An exposed phenylalanine sits on a strand of the target, a DUF3806 domain-containing protein from Bacilli, among hydrophobic side chains bordered by charged ones. A 65-residue minibinder covers this site with two helices.

Target sequence: MKLDTRVEKALQDINFVKRYEALSHTFSRIRTPKEEALDYYDGDFLMEIVELLGYKAQYDKRERFFHIDLEEIGNFRFGFHFALEYGRLELIWVAYEGDKVVLGSPWTRYPRLMIARDYIIKQPIISDYVDFRDVMKIAFDMYEEFKQAFLKAAAGDEE

Starting binder sequence: QRLEDRPPATQAFVLFLRARRQLLREATAAARAAAGGGDYDFDAVVEDVYQNDGELDPIFDFPDQ

Predicted structure:
Amino acid sequence: MKLDTRVEKALQDINFVKRYEALSHTFSRIRTPKEEALDYYDGDFLMEIVELLGYKAQYDKRERFFHIDLEEIGNFRFGFHFALEYGRLELIWVAYEGDKVVLGSPWTRYPRLMIARDYIIKQPIISDYVDFRDVMKIAFDMYEEFKQAFLKAAAGDEE
Amino acid sequence: QRLEDRPPATQAFVLFLRARRQLLREATAAARAAAGGGDYDFDAVVEDVYQNDGELDPIFDFPDQ
């Protein structure tokens, strides 16, 4: 199993692994003990926070996850799924090329596919809605950079 | 909305979430049984499941329809 070559290039170009390590280290179990984690949340409020960051969000109450509308750019569609469970924030970028899924693995898999099978970077742990906003702001900034880096890598392959 | 009507990456992600939640239910039951009615460390159970679910991947373990 490996990442699409363009995805891997884009992740390298945005320094994804180091930025995810920093995010994980900042929002750690040491900073947020288990009894202080945001275990129970208002999904509508999380969705409102994401919308204030500039993204139209939807919440699936049955499956308890969030996603933004797919953004179409040329032959590609980009998305972002996320879920909050036991205070842990699961982050998943999505990319399609036409009908083919090019990316849909959780962030935890990217370093394992790029570096080593046992390269563990833990999900960020959040204590409140302010932490959620701060993590998601960083994650969406990285998402915008990833999309541009991927599109650049995809254009280079055509050459 | 039915799962089969969702985009393929979304379907895969839903199946991934369901599988991890099932693993957690099974691990919790095992920890309770081992504790024999005493206390057990739920956060340690969650941590272990999240480490072991590193072998699950929505795209590779739950392929498109």

All structures and binding effects here are computed, and none is measured. Each variant mutates the running best, initially the starting binder, and its mutations carry forward only if it ranks higher.

## Positions 6 and 9

Problem: Is leucine in place of both Arg6 and Ala9 worth trying in the binder?

Solution: Probably not; binding is predicted to fall. Loop residue Arg6 loses its salt bridge to target Asp60. On helix 1, Leu9 keeps alanine's contacts and adds target Gly104, but binder Pro8 leaves target Tyr96.

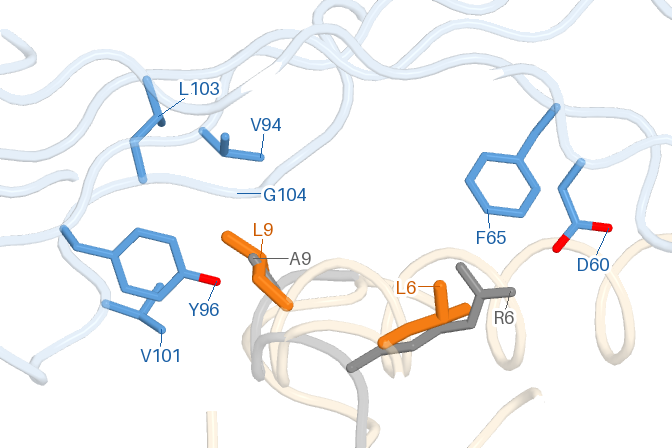
Leucine in place of Arg6 and Ala9, with old side chains gray, new ones orange and target residues, including Asp60 and Tyr96, blue. Only one of the repeated predictions is pictured each time, with dashes for its possible hydrogen bonds; the text follows the consensus of the predictions, so the two can differ.

## Positions 21 and 60

Problem: Does isoleucine in place of both Arg21 and Phe60 bring stronger binding than the running best?

Solution: No, predicted binding weakens. On helix 1, Ile21 cannot replace arginine's salt bridge to target Glu85 or its hydrogen bond to the Glu63 backbone. On helix 2, Ile60 still meets target Met1.

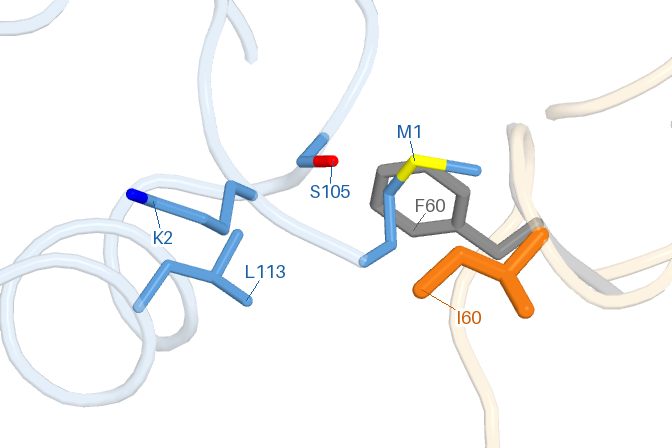
Isoleucine in place of Phe60, with target Met1 and Ser105.

## Positions 10 and 21

Problem: Is asparagine in place of Thr10, with lysine in place of Arg21, a gain-of-affinity pair?

Solution: No, it sharply reduces predicted affinity. Asn10 keeps the hydrogen bond to target His81 but stops packing against that ring. Lys21 loses the bridge to target Glu85, suggesting that positive charge alone cannot replace arginine's reach.

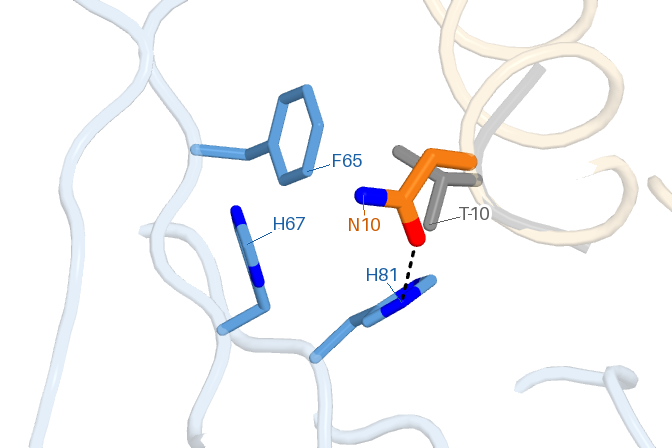
Asparagine in place of Thr10, with target Phe65 and His81.

## Positions 14 and 54

Problem: Does the variant with arginine in place of Val14 and tyrosine in place of Gly54 lose affinity?

Solution: Yes, a large loss is predicted. Arg14 bridges to target Asp60 but approaches the positive Arg62, while Tyr54 lies against target Arg112 and Arg117. Repulsion may contribute, but the added contacts leave the loss largely unexplained.

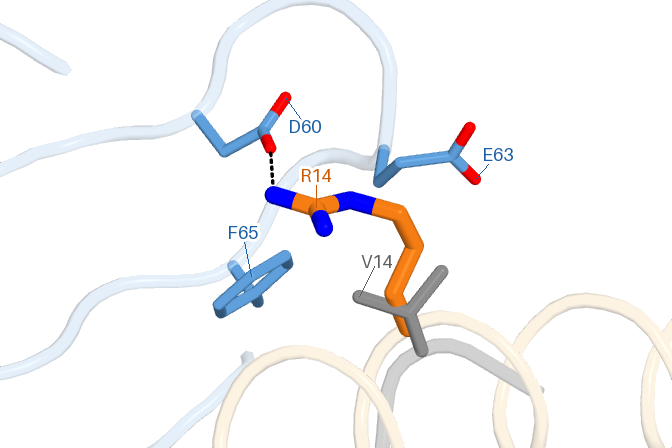
Arginine in place of Val14, with target Asp60, Glu63 and Phe65.

## Positions 46 and 56

Problem: Does phenylalanine in place of Val46, with alanine in place of Leu56, disrupt association?

Solution: No, modelled association is about the same. Phe46 keeps target Tyr86 and reaches Arg88, which binder Tyr50 releases, perhaps an even trade. Leu56 has little contact to lose.

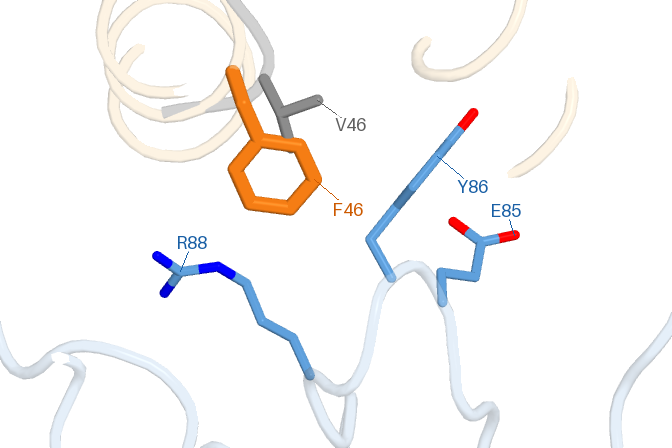
Phenylalanine in place of Val46, with target Tyr86 and Arg88.

## Positions 20 and 54

Problem: Is histidine in place of Arg20, with tyrosine in place of Gly54, worthwhile?

Solution: Probably not; binding is predicted to fall steeply. Histidine, shorter and mostly neutral, loses the salt bridges to target Glu85 and Glu90. Tyr54 again meets target Arg112 and may share the blame, since both variants containing it fare badly.

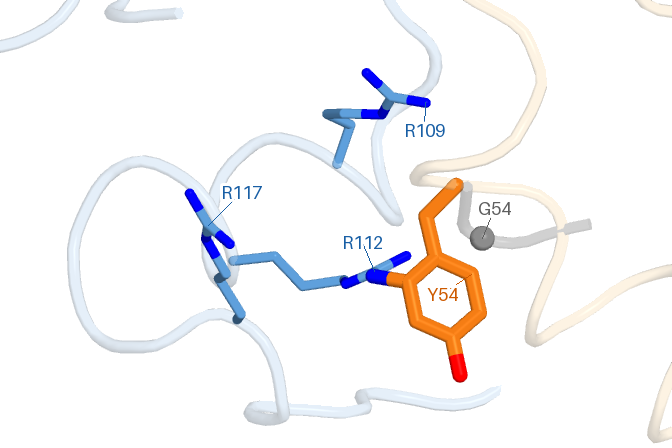
Tyrosine in place of Gly54, with target Arg109, Arg112 and Arg117.

## Positions 50 and 56

Problem: Does glutamine in place of Tyr50, with aspartate in place of Leu56, strengthen binding?

Solution: No, computed binding weakens. Gln50 trades tyrosine's packing against target Tyr86 and Arg88, and its hydrogen bond to Glu85, for a hydrogen bond to Gln123. Asp56 finds no lasting partner.

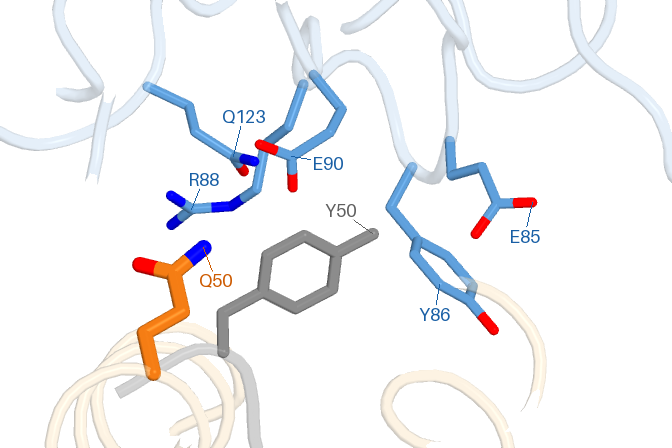
Glutamine in place of Tyr50, with target Tyr86, Arg88 and Gln123.

## Positions 7 and 50

Problem: Is aspartate in place of Pro7, with lysine in place of Tyr50, a gain-of-affinity pair?

Solution: Yes, predicted affinity improves, and both mutations enter the running best. Asp7 packs against and hydrogen-bonds to target Tyr96, which proline only grazes. Lys50 gives up target Glu85 and Tyr86 and bonds to Gln123, as glutamine does, but its long chain stays against Arg88. Either mutation could supply the gain.

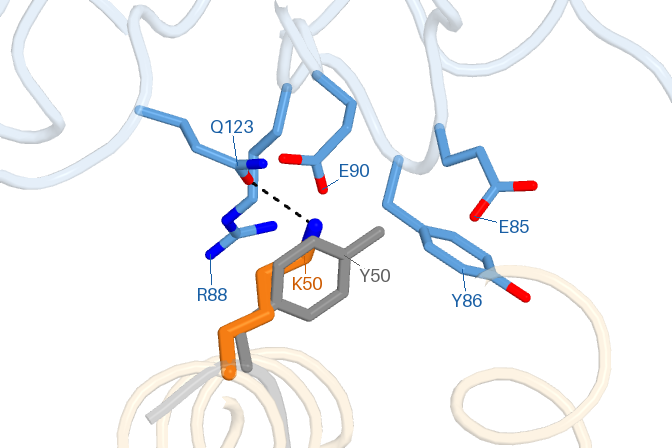
Lysine in place of Tyr50, with target Arg88 and Gln123.

## Positions 18 and 60

Problem: Does the variant with histidine in place of Arg18 and serine in place of Phe60 lose affinity?

Solution: Yes, predicted affinity drops greatly. In the running best, Arg18 bridges to target Glu63 and Phe60 rests on target Ser105 and Pro106. The variant cannot be placed reliably, so its contacts are unknown.

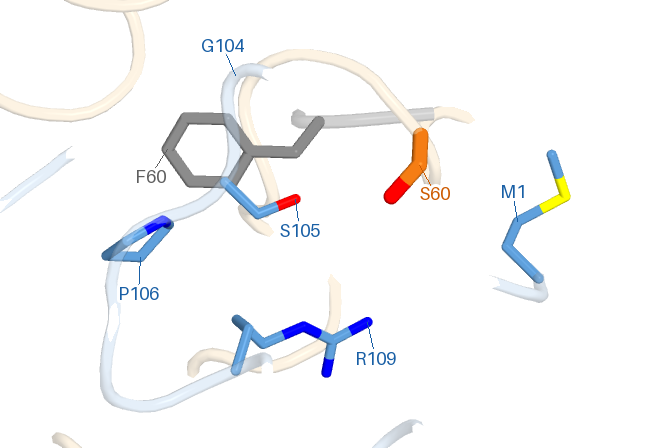
Serine in place of Phe60, with target Ser105 and Pro106.

## Positions 6 and 7

Problem: Does methionine in place of Arg6, with proline in place of Asp7, disrupt association?

Solution: Yes, severe disruption is predicted. The loop loses its salt bridge to target Asp60 and its hydrogen bond to Tyr96. Proline's new contact with target Leu70 apparently cannot compensate.

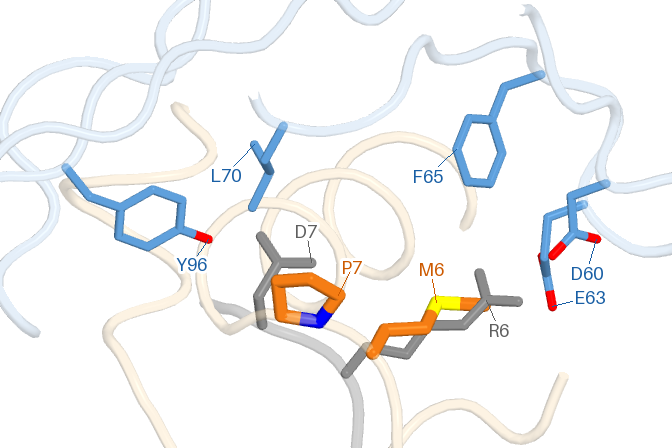
Methionine in place of Arg6 and proline in place of Asp7, with target Asp60, Leu70 and Tyr96.

## Positions 16 and 64

Problem: Is valine in place of Phe16, with serine in place of Asp64, worth trying?

Solution: Probably not; much weaker binding is expected. Phe16 reaches from helix 1 to target Glu90 and Pro106, and the smaller valine holds neither. Asp64 only brushes target Lys100, so the missing ring seems the likelier cause.

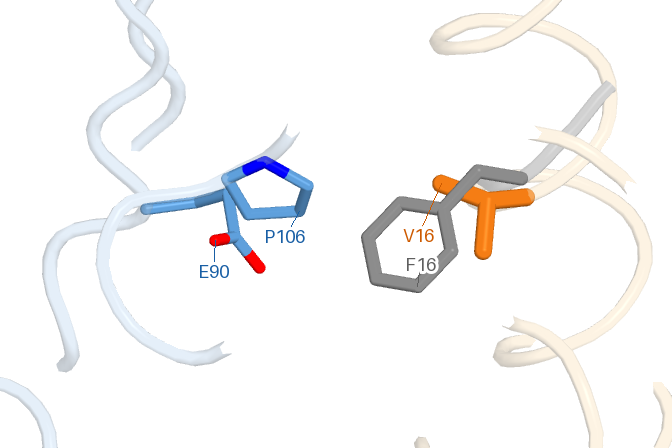
Valine in place of Phe16, with target Glu90 and Pro106.

## Positions 51 and 60

Problem: Does valine in place of Gln51, with glutamate in place of Phe60, bring stronger binding?

Solution: No, modelled binding is far weaker. Val51 gains contacts with target Arg112 and Gln123. Glu60 bridges to target Arg109 and touches Met1 but leaves Ser105 and Pro106, a surface that probably suits a ring better than a charge.

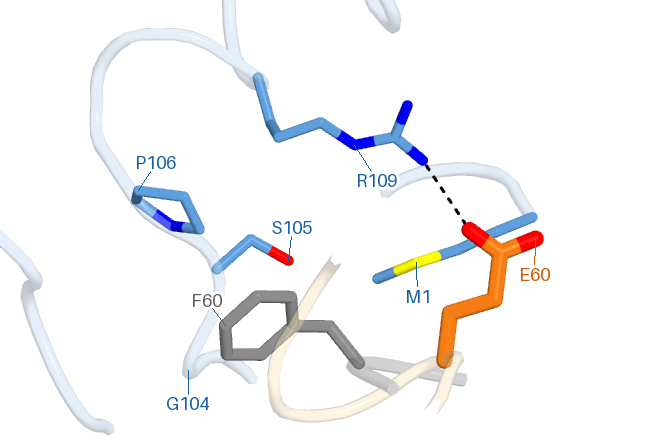
Glutamate in place of Phe60, with target Met1, Pro106 and Arg109.

## Positions 42 and 65

Problem: Is leucine in place of Phe42, with serine in place of Gln65, a gain-of-affinity pair?

Solution: No, predicted affinity is essentially unchanged. Leu42 on helix 2 loosens the contact with target Tyr86, while Ser65 at the binder's tail settles against target Lys100. The effects may be small or may cancel.

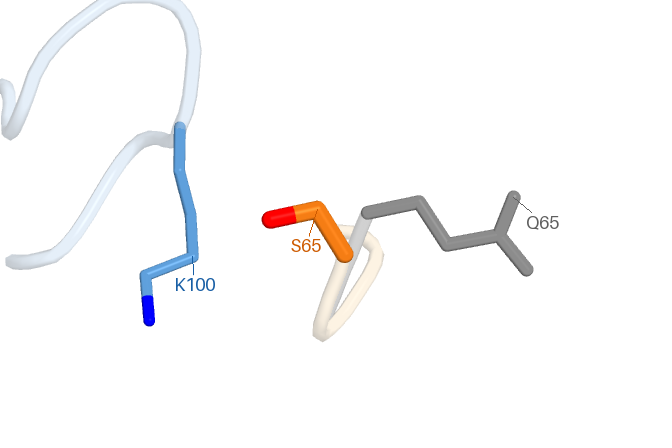
Serine in place of Gln65, with target Lys100.

## Positions 17 and 44

Problem: Does the variant with arginine in place of Leu17 and aspartate in place of Ala44 lose affinity?

Solution: Yes, the computed loss is large. Arg17 bridges to target Glu85 and Glu90 but abandons leucine's packing on Phe65, and binder Phe13 and Phe16 lose target Glu90. Charge seems ill suited to this hydrophobic cluster. Position 44 stays clear of the target.

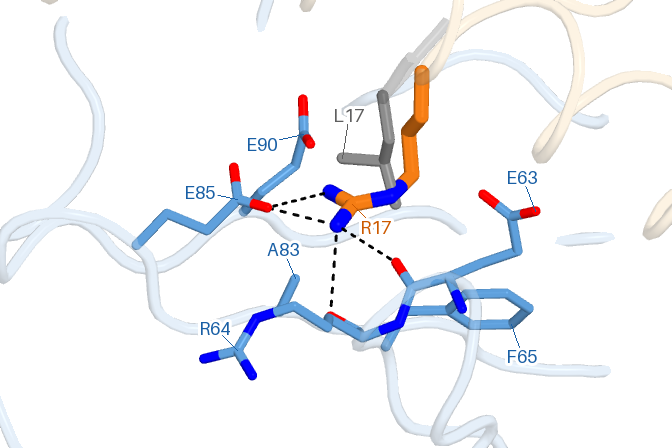
Arginine in place of Leu17, with target Phe65, Glu85 and Glu90.

## Positions 9 and 50

Problem: Does glutamate in place of Ala9, with arginine in place of Lys50, disrupt association?

Solution: Yes, modelled association suffers greatly. Glu9 loses target Val94 and the backbone hydrogen bond to Tyr96. Arg50 bridges to target Glu90 but sits near the like-charged Arg88. The binder shifts, taking its Asp7 and Pro8 off target Tyr96.

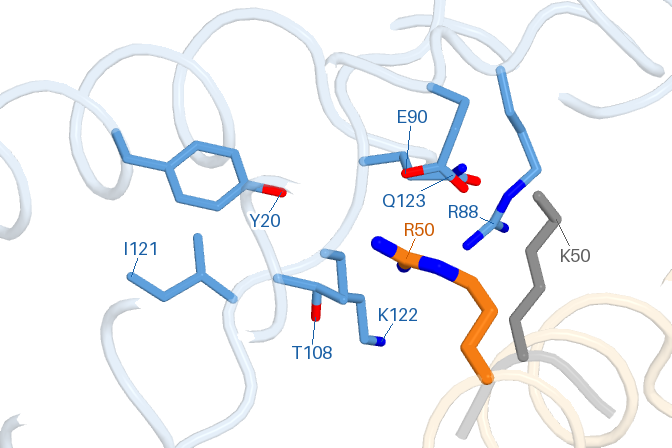
Arginine in place of Lys50, with target Arg88, Glu90 and Gln123.

## Positions 21 and 60 again

Problem: Is lysine in place of Arg21, with alanine in place of Phe60, worthwhile?

Solution: Probably not; binding is predicted to plunge. The mutations replace the arginine that bridges to target Glu85 and the ring that covers target Pro106. The modelled complex is too uncertain to show new contacts.

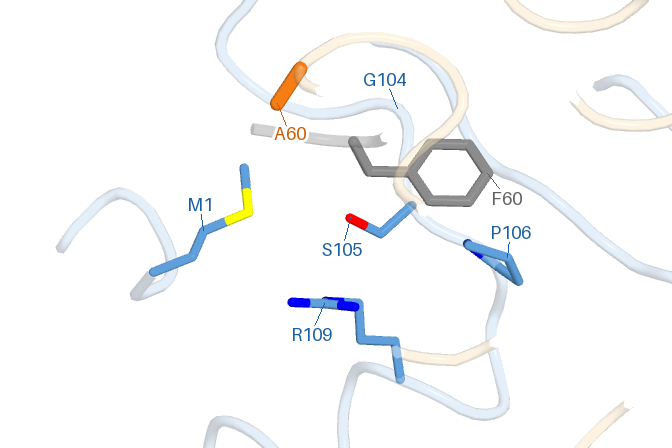
Alanine in place of Phe60, with target Ser105 and Pro106.

## Positions 10 and 13

Problem: Does glycine in place of Thr10, with valine in place of Phe13, strengthen binding?

Solution: No, predicted binding weakens drastically. Thr10 hydrogen-bonds to target His81, and Phe13 spans target Phe65, His81, Phe82, Glu90 and Ile92. Shrinking both plausibly hollows out the interface, though no dependable arrangement emerges to confirm it.

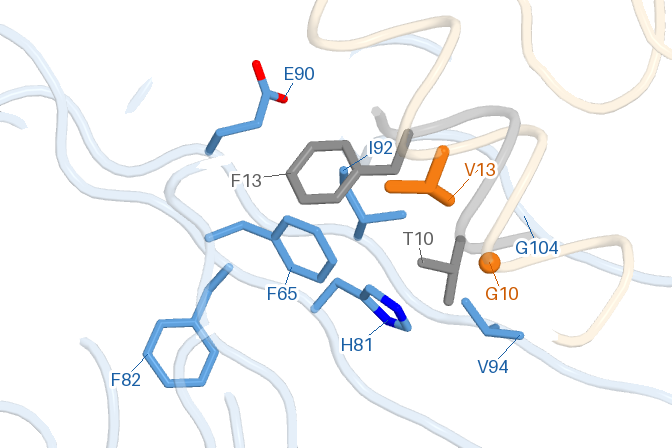
Glycine in place of Thr10 and valine in place of Phe13, with target Phe65, His81 and Ile92.

## Positions 50 and 64

Problem: Is tryptophan in place of Lys50, with glycine in place of Asp64, a gain-of-affinity pair?

Solution: Yes, computed affinity improves, and both mutations join the running best. Trp50 lies against target Tyr86 as well as Arg88, both good partners for a broad ring, and binder Asp53 takes over the hydrogen bond to target Gln123. Position 64 still only skims target Lys100, so tryptophan is the likelier, though unproven, contributor.

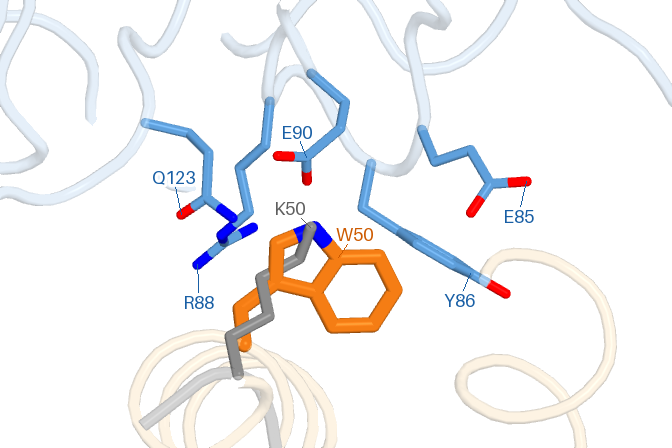
Tryptophan in place of Lys50, with target Tyr86 and Arg88.

## Positions 42 and 61

Problem: Does the variant with serine in place of Phe42 and threonine in place of Asp61 lose affinity?

Solution: Yes, a loss is predicted. Ser42 exchanges packing on target Tyr86 for a hydrogen bond to Lys34. In the binder's tail, neutral Thr61 forfeits the salt bridge to target Arg109 and most contact with Met1.

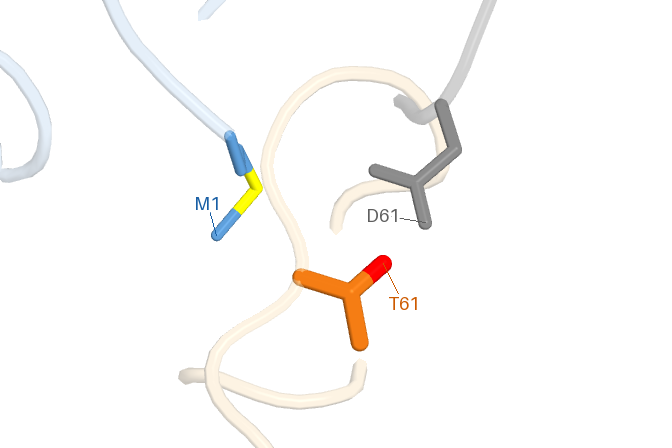
Threonine in place of Asp61, with target Met1 and the old binder overlaid on the new pose.

## What the target wants

The best design overall has aspartate in place of Pro7, tryptophan in place of Tyr50 and glycine in place of Asp64. It ranks far above the start, with a confidently predicted interface.

Final binder sequence: QRLEDRDPATQAFVLFLRARRQLLREATAAARAAAGGGDYDFDAVVEDVWQNDGELDPIFDFPGQ

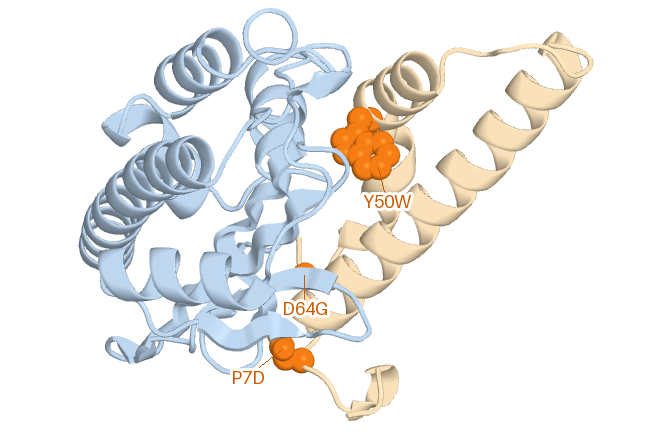
The final complex, with the target pale blue, the binder pale orange and side chains that differ from the start as orange spheres.

Because the mutations come in pairs, preferences at single positions are inferences. The predictions favor a hydrophobic face on helix 1: Phe13 and Leu17 against target Phe65, Phe16 alongside, small Ala9 by target Val94, and Thr10 bonded to target His81. Around it they favor Arg6, Arg18, Arg20 and Arg21 facing the target's acidic residues, and Asp7 bonded to target Tyr96.

Along helix 2 and beyond, they favor a side chain at position 50 that packs against target Arg88, preferably tryptophan, with Phe60 over target Pro106 and Asp61 near target Arg109. They disfavor shrinking the binder's rings at 13, 16 and 60, replacing its bridging arginines, adding charge at 9, 14 or 17, and putting tyrosine at 54. Extra salt bridges alone do not ensure stronger predicted binding, especially when they cost packing.